Client: The target is a response regulatory domain-containing protein from Flavobacterium, and its site features an arginine on an otherwise oily stretch of helix.

The target sequence is: MPVRHVFIVDDDPIAVMIMKRLIAKSDFHPSPMPFENGLTVLNHLKGIYTPADQYVIFLDINMPVMNGWEFLDAITDFADTGNTIVFLVTSSTDEADRVRSEQYSLVARYLSKPVSVAALEELKGSVQ

The starting nanobody is: EVQLVESGGGLVQAGGSLRLSCVASGIDVSDDIIAWYRQPPGNERDWVATIYRDYTYYADSVKGRFTVSRDNAKNTLYLQMNSLEPEDTATYYCWDNFSEIWGQGTLVTVSS

The predicted pose of the binder on its target:
């Protein structure tokens, strides 16, 4: 059976706690795994990535060490839209960031913080 | 039914302080994700702050000046706004994430 991995990638521990609560409230996944920047999640993903599993990544853009854009560039070489979906979650209101996100096939949605429970319920339907 | 009622808005001079209230019914503010937004005249709504249990999260433009708090016995949220500037002029709304209900808003005007 395919395993679904849900990652929360955000350097703000408060944002992580809120996203965990939203994921629980929407019944999106029972045990999302948090990461504090793009590098920590990239290293984890490289160690476990298999085409047989599914990956859903809630990805903040602005992070130290490796930001969300740098992470997206790094995974594009091996991750496939058939089993990997990224939801960008950001406080940015810059239209250039929205337009840039459209250049990544792995990015299914660009979401403004704070994310609503209804948005997660809608996204849950799209990853079934 | 879920209702959110904001109050405490008014006219204040630059550098002043104001405390807004958001009285909730139909939800338990102690375990919901609730946010303050503001809509400056002629502009889109902007996120201001979020509270979940004892966790608070703020927009960069208000960090250090605004504080969100909660009184669970009154099922009420507060937004303490200090060091107000004319650009803080807006209608302030509270919003409940789980129900997606908005309050009607309370107008804050900061004069220079």
């Amino acid at each position: 059976m395919p395993v679904r991995h849900v990652f929360i990638v955000d350097d703000d521990p408060i944002a992580v706690m809120i996203m965990k609560r939203l994921i629980a409230k929407s019944d999106f996944h029972p045990s999302p795994m948090p990461f504090e920047n793009g590098l920590t999640v990239l290293n984890h993903l490289k160690g476990i990535y298999t085409p047989a599993d599914q990956y859903v990544i809630f990805l903040d853009i602005n992070m130290p060490v490796m930001n969300g854009w740098e992470f997206l560039d790094a995974i594009t070489d091996f991750a496939d839209t058939g089993n990997t979906i990224v939801f960008l979650v950001t406080s940015s209101t810059d239209e250039a960031d929205r337009v840039r996100s459209e250049q990544y096939s792995l990015v299914a949605r660009y979401l403004s913080k704070p994310v609503s429970v209804a948005a997660l319920e809608e996204l849950k339907g799209s990853v079934q | 039914e879920v209702q959110l009622v904001e109050s405490g808005g008014g006219l204040v001079q630059a550098g002043g302080s104001l405390r807004l209230s958001c009285v909730a019914s139909g939800i338990d503010v102690s375990d919901d994700i609730i946010a303050w937004y503001r809509q400056p005249p002629g502009n889109e709504r902007d996120w201001v702050a979020t509270i979940y249990r004892d966790y608070t999260y703020y927009a960069d433009s208000v960090k250090g000046r605004f504080t969100v708090s909660r009184d669970n016995a009154k099922n009420t949220l507060y937004l303490q706004m200090n060091s107000l500037e004319p650009e803080d002029t807006a209608t302030y709304y509270c919003w409940d994430n789980f129900s997606e209900i908005w309050g009607q808003g309370t107008l804050v005007t900061v004069s220079s």

How do they meet?

Consultant: No affinity measurements underlie this discussion; structures and outcomes are all computed. Numbering runs sequentially along each chain, without an antibody scheme. Your arginine is target Arg21, flanked by Ile14, Met17, Ile18, Leu22 and Lys25. The binder's CDR1 and CDR2 cover much of this helix, while CDR3 also reaches the target segment from Val115 to Ala118. Replacements are always in the binder, made on the best design so far and compared with it.

Client: How do Ile33→Val and Trp95→Ile alter recognition of the target?

Consultant: Predicted recognition worsens. Ile33 in CDR1 rests against target Ile18, Arg21 and Leu22, and Trp95 in CDR3 against target Ser116. With both shortened, the mutant has no reliable placement.

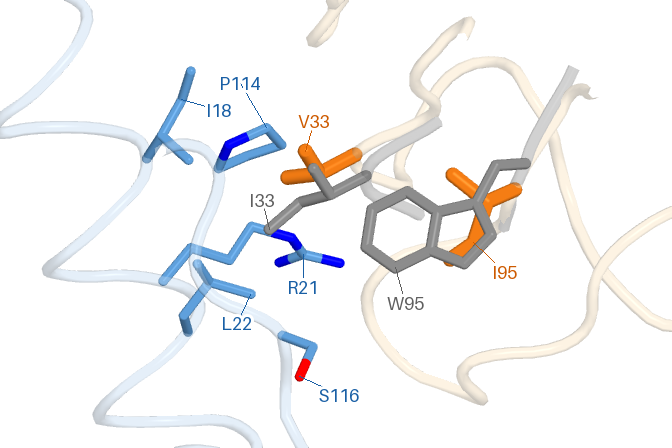
Ile33→Val and Trp95→Ile near target Ile18, Leu22 and Ser116, with old side chains gray, new ones orange and target residues blue. Here and below, any dashes link polar atoms that lie close in one sampled model; the description keeps to bonds found in a majority of the models.

Client: Gain, loss or no change from Ile33→Val with Asn97→Phe?

Consultant: A predicted loss, with no dependable pose. Asn97 in CDR3 hydrogen-bonds to the backbone of target Val115 and Val117, which a phenylalanine side chain cannot do.

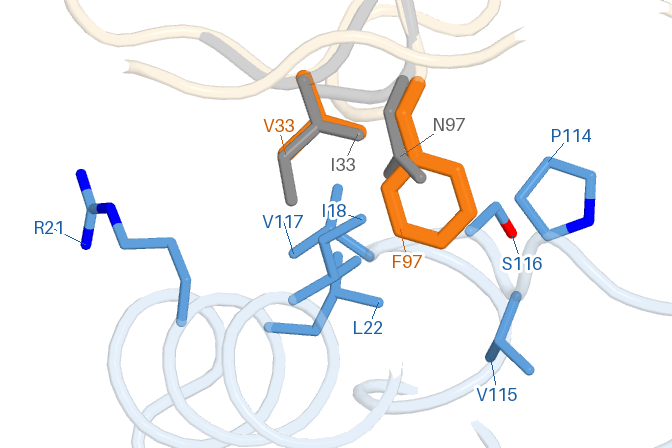
Asn97→Phe and Ile33→Val, overlaid on the earlier pose, near target Leu22, Val115 and Val117.

Client: Suppose someone swaps in Asn97→Thr and Phe98→Arg. Is that an upgrade?

Consultant: No, a predicted downgrade, and the docking is uncertain. Phe98 in CDR3 lies against target Arg21, Lys25 and Val117. Arginine would bring positive charge beside two positive residues, and threonine may not reach the backbone.

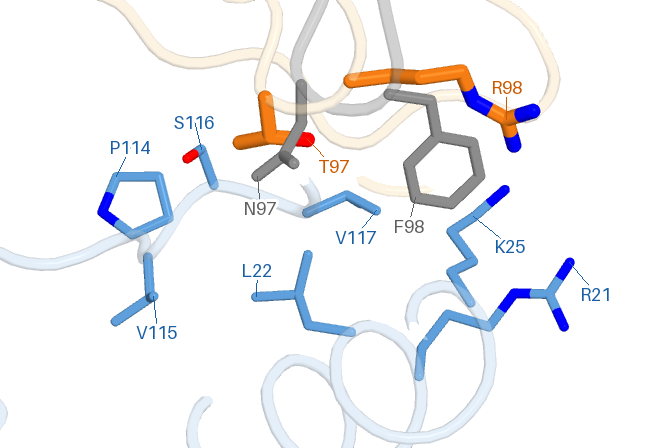
Asn97→Thr and Phe98→Arg near target Arg21, Lys25, Val115 and Val117.

Client: What do Tyr57→Asp and Phe98→Trp do to recognition?

Consultant: It worsens in the model, with no convincing pose. Tyr57 in CDR2 contacts target Asp12 and Ile14 and hydrogen-bonds to Lys113. Aspartate could be repelled by Asp12, and tryptophan may crowd Phe98's space.

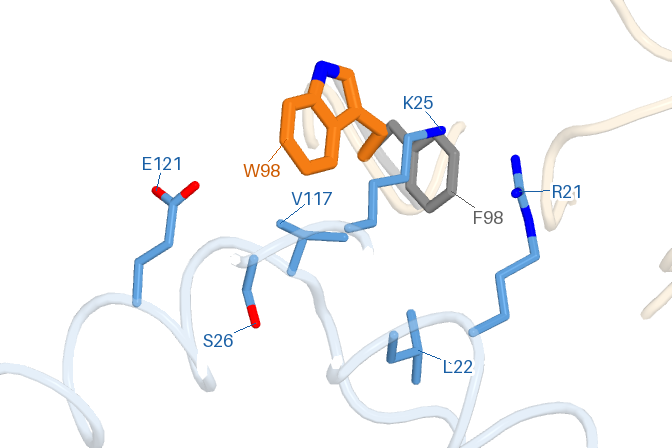
Phe98→Trp near target Arg21, Lys25 and Val117.

Client: Gain or loss from Thr56→Leu and Phe98→Thr?

Consultant: A computed loss, without a settled pose. Thr56 in CDR2 only grazes target Ile14, so losing the broad ring at 98 seems the likelier cause.

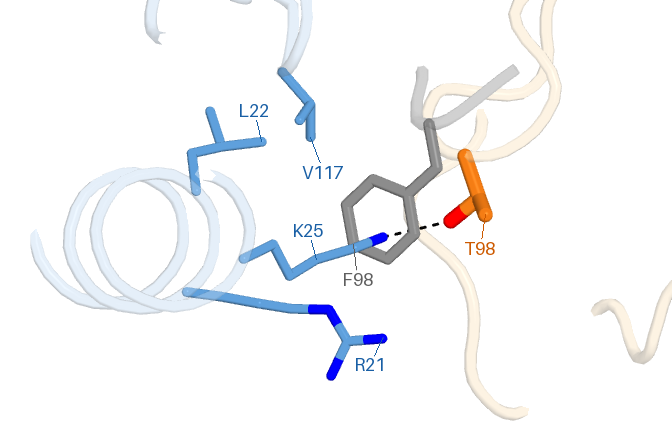
Phe98→Thr near target Arg21, Lys25 and Val117.

Client: Would Tyr57→Trp with Glu100→Lys be an upgrade?

Consultant: No, a predicted downgrade, with the placement in doubt. Glu100 in CDR3 hydrogen-bonds to target Ser116 and touches Ala118. Lysine reverses its charge, while tryptophan removes the hydroxyl at 57 and adds bulk.

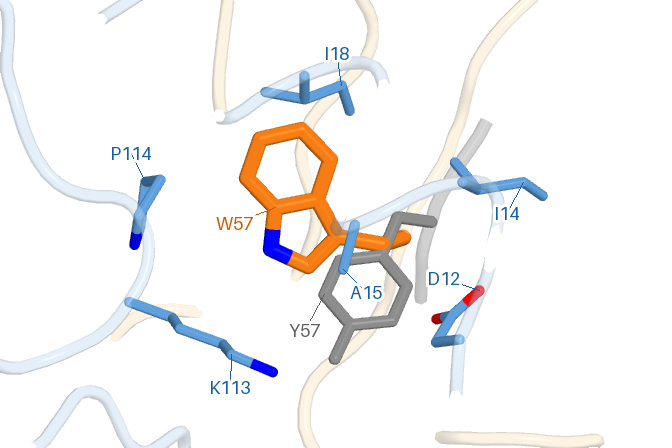
Tyr57→Trp near target Asp12, Ile14 and Lys113.

Client: How do Ile33→Ser and Asn97→Met affect recognition?

Consultant: Modelled recognition worsens, and no firm pose emerges. Serine offers little to target Ile18 and Leu22, and methionine lacks the amide that bonds to the target backbone.

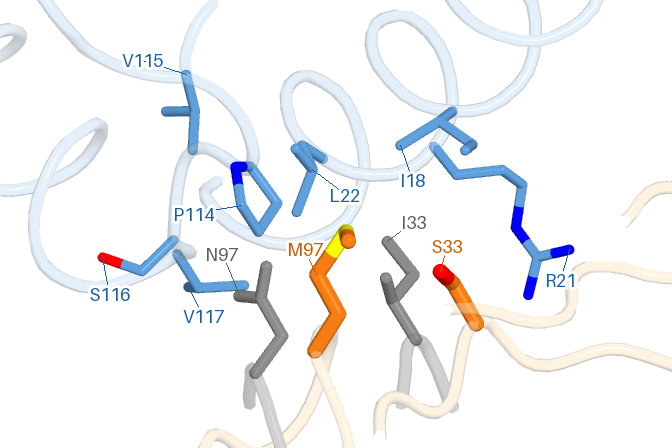
Asn97→Met and Ile33→Ser near target Ile18, Leu22, Val115 and Val117.

Client: Gain or loss from Ile33→Ala and Asn97→Glu?

Consultant: A predicted loss, again without reliable docking. Alanine trims the oily contact with the target helix. Glutamate is polar but cannot donate hydrogen bonds as asparagine does. The starting design remains the best so far.

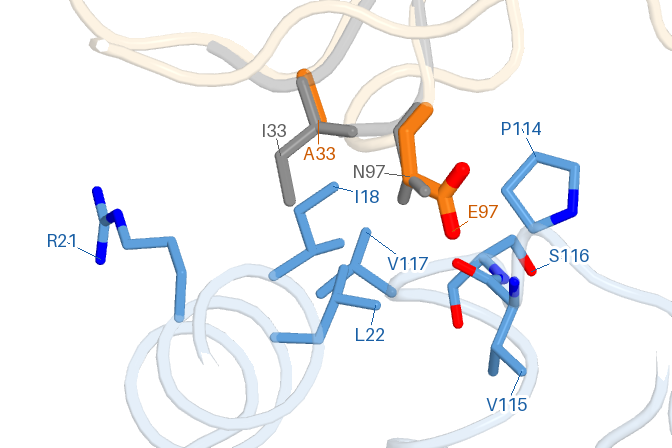
Asn97→Glu and Ile33→Ala, overlaid on the earlier pose, near target Leu22, Val115 and Val117.

Client: Suppose we try Ile33→Val with Glu100→Asp. An upgrade?

Consultant: Yes, a large predicted upgrade, and both replacements carry forward. Val33 keeps target Ile18 and Leu22 but leaves Arg21. Asp100 keeps target Ala118 but drops the Ser116 hydrogen bond. Binder Phe98 gains target Leu22, while framework Tyr37 loses target Pro114. Shorter side chains may let the binder settle better, though the contacts hardly explain so large a gain. Valine's earlier setbacks may have come from its partners.

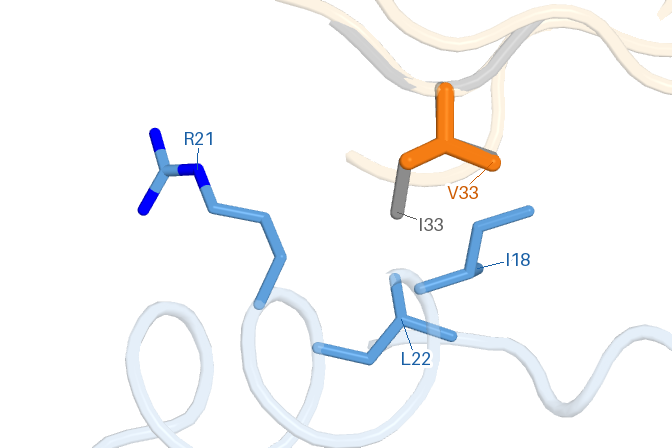
Ile33→Val near target Ile18, Arg21 and Leu22.

Client: How do Tyr57→Leu and Asp100→Tyr change recognition?

Consultant: Predicted recognition improves, making this the best design so far. Tyr57 by now only brushes the target, whereas Leu57 nestles against Ile14, Ala15 and Ile18, a nonpolar patch suited to a branched hydrocarbon. Tyr100 adds target Ser116 to the Ala118 contact. Either could contribute.

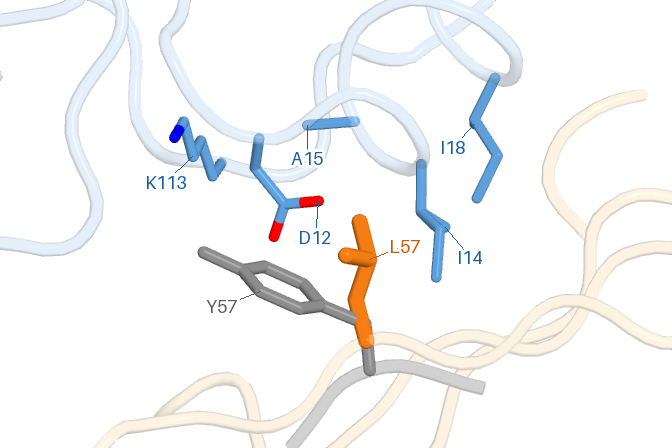
Tyr57→Leu near target Ile14, Ala15 and Ile18.

Client: Gain or loss from Val33→Leu and Thr50→Ala?

Consultant: A large computed loss, with no trustworthy pose. Val33 now sits against target Leu22, and Thr50 in CDR2 skims target Ile18 and Pro114. Leucine may fit poorly, or alanine may weaken support for the loop.

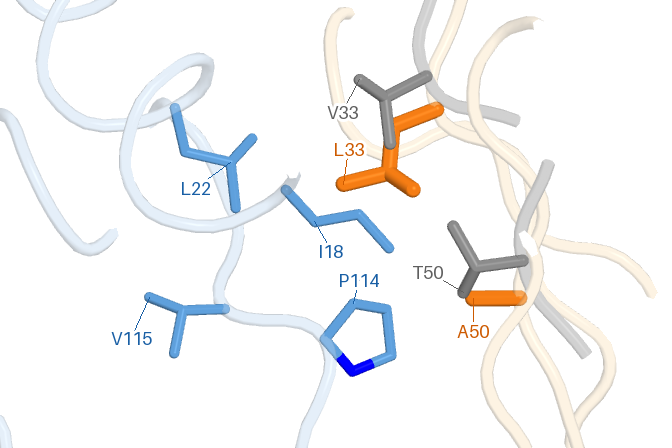
Val33→Leu and Thr50→Ala near target Ile18, Leu22 and Pro114.

Client: Would Asp31→Gly with Phe98→Leu be an upgrade?

Consultant: No, a steep predicted downgrade, leaving the docking unresolved. Asp31 in CDR1 starts out salt-bridged to target Arg21 but now scarcely meets it. Glycine could loosen the loop, and leucine lacks the flat face that Phe98 presents to target Arg21 and Lys25.

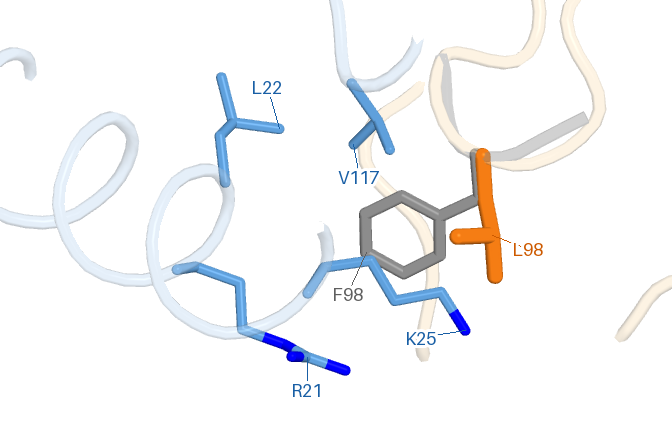
Phe98→Leu, overlaid on the earlier pose, near target Arg21, Lys25 and Val117.

Client: How does recognition respond to Tyr55→Lys and Phe98→Trp?

Consultant: It worsens sharply in the model, with no secure pose. Tyr55 in CDR2 covers target Ile14 and Met17, an unpromising place for a charge. Tryptophan at 98 also accompanies an earlier loss, so aromatic character alone may not suffice.

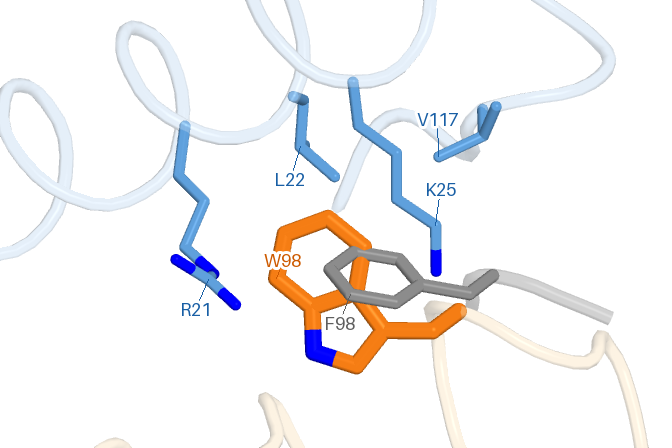
Phe98→Trp beside target Arg21, Leu22, Lys25 and Val117.

Client: Gain or loss from Thr56→Ile and Tyr100→Asp?

Consultant: A predicted gain, and both join the best design so far. Ile56 only grazes target Ile14, as threonine does. Asp100 gives up tyrosine's packing on target Ser116 and just brushes Ala118. The contacts don't explain this result, but it suggests the ring at 100 is dispensable.

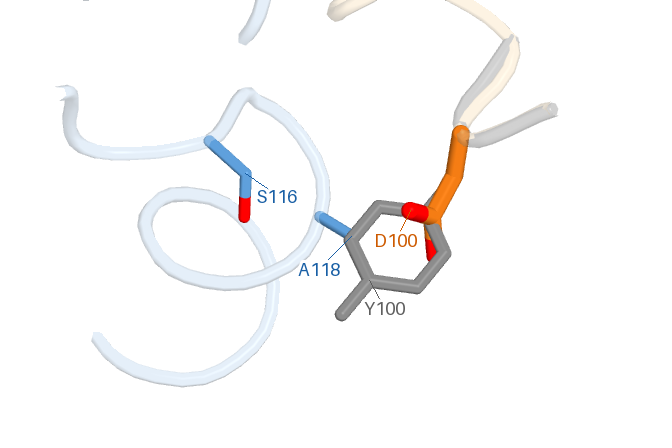
Tyr100→Asp near target Ser116 and Ala118.

Client: Suppose someone swaps in Tyr52→Val and Phe98→Ile. An upgrade?

Consultant: No, a large predicted downgrade. Val52 in CDR2 keeps tyrosine's contacts with target Ile18 and Arg21, but Ile98 retains only Lys25, losing Arg21 and Val117. Binder Tyr55 slips off target Ile14, and binder Arg53 presses against target Arg21. Thinner packing and like-charge repulsion plausibly both hurt.

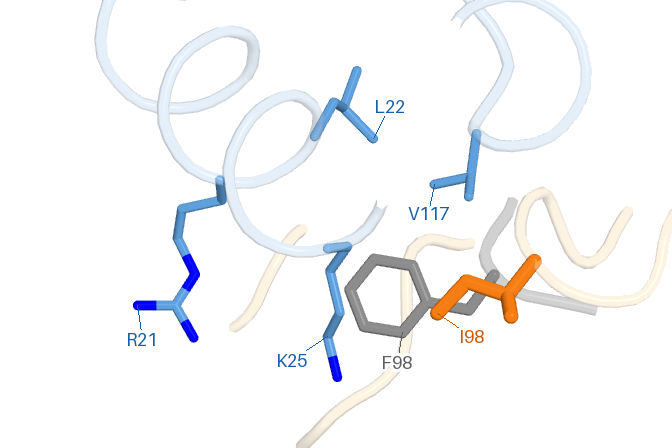
Phe98→Ile near target Arg21, Lys25 and Val117.

Client: How do Val33→Pro and Tyr52→Val alter recognition?

Consultant: Predicted recognition worsens. Pro33 loses target Leu22 and makes no stable contact, Val52 trades target Arg21 for Met17 while keeping Ile18, and binder Leu57 leaves target Ala15. Binder Asp31 gains a salt bridge and backbone hydrogen bond to Arg21, but binder Arg53 again approaches that positive charge. Tyr52's ring may help keep the two arginines apart.

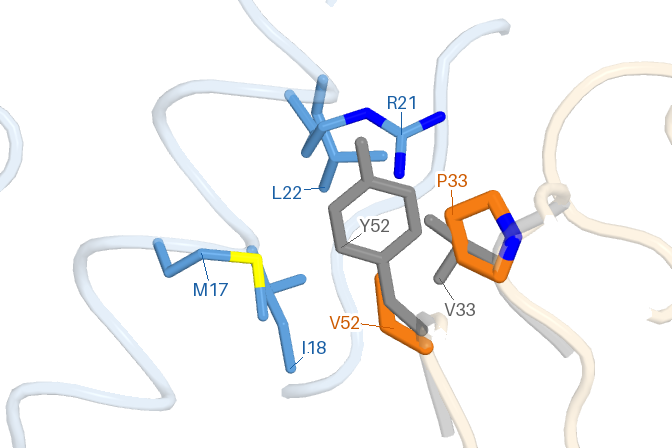
Tyr52→Val and Val33→Pro near target Met17, Ile18, Arg21 and Leu22.

Client: Gain or loss from Tyr52→Ser and Phe98→Ile?

Consultant: A heavy predicted loss, without a credible pose. Both rings that meet target Arg21 are gone, and serine probably covers target Ile18 less well than even valine does.

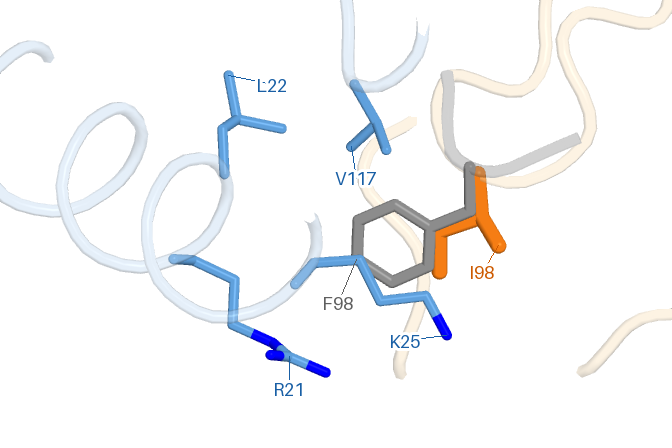
Phe98→Ile, overlaid on the earlier pose, near target Arg21, Lys25 and Val117.

Client: Would Leu57→Trp with Trp95→Gln be an upgrade?

Consultant: No, a major computed downgrade, with uncertain placement. Tryptophan may be too bulky for leucine's spot against target Ile14, Ala15 and Ile18, while glutamine removes the broad surface against target Ser116.

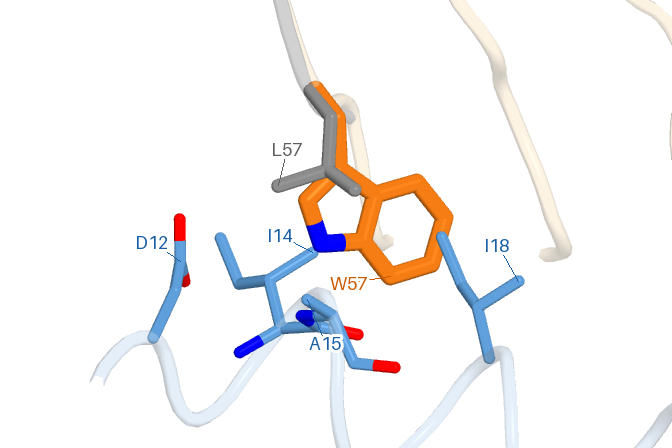
Leu57→Trp, overlaid on the earlier pose, near target Ile14, Ala15 and Ile18.

Client: How do Asn97→Thr and Phe98→Arg affect recognition on this background?

Consultant: Predicted recognition is far worse, and the pose is again unreliable. The same concerns apply: disturbed hydrogen bonds to target Val115 and Val117, and positive charge beside target Arg21 and Lys25.

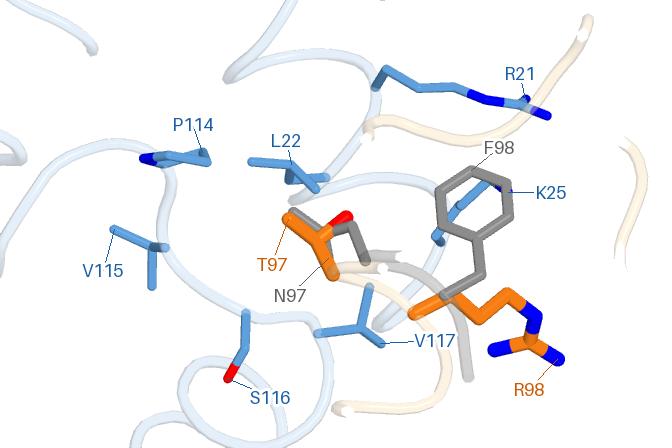
Asn97→Thr and Phe98→Arg beside target Arg21, Lys25, Val115 and Val117.

Client: Which design is best overall?

Consultant: The one carrying Ile33→Val, Thr56→Ile, Tyr57→Leu and Glu100→Asp. It is predicted to be far better than the start, with a confidently modelled interface.

Its sequence is: EVQLVESGGGLVQAGGSLRLSCVASGIDVSDDVIAWYRQPPGNERDWVATIYRDYILYADSVKGRFTVSRDNAKNTLYLQMNSLEPEDTATYYCWDNFSDIWGQGTLVTVSS

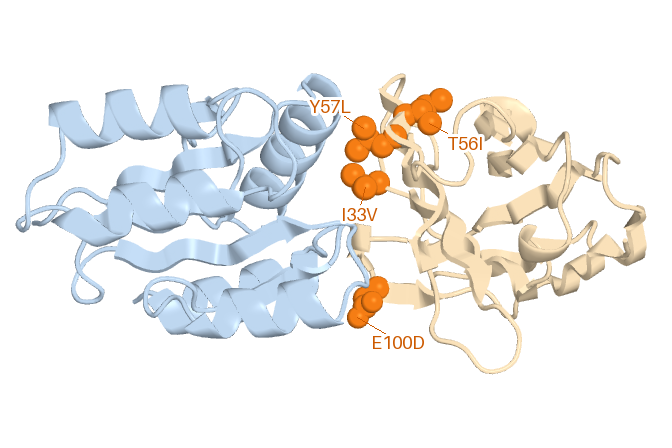
The whole final complex, with the target pale blue, the binder pale orange and side chains that differ from the start as orange spheres.

Client: What does this target want from a binder?

Consultant: The predictions favor nonpolar cover along its helix: compact binder Val33 on target Leu22, Leu57 on Ile14, Ala15 and Ile18, and the rings of Tyr55 on Ile14 and Met17 and Tyr52 on Ile18 and Arg21. Binder Phe98 spans target Arg21, Lys25 and Val117, and Asn97 supplies an amide for the backbone of target Val115 and Val117. Every mutant replacing either one fares worse. Binder Trp95 covers target Ser116, and framework Tyr37 and Trp47 both meet target Pro114 in the final design. Positions 56 and 100 contribute little direct contact.

The predictions disfavor positive charge near target Arg21 and Lys25, tryptophan at binder 57 or 98, and very small side chains at 33. A salt bridge to Arg21 appears less valuable than good packing around it. Since the replacements all come in pairs, these preferences for single positions remain inferences.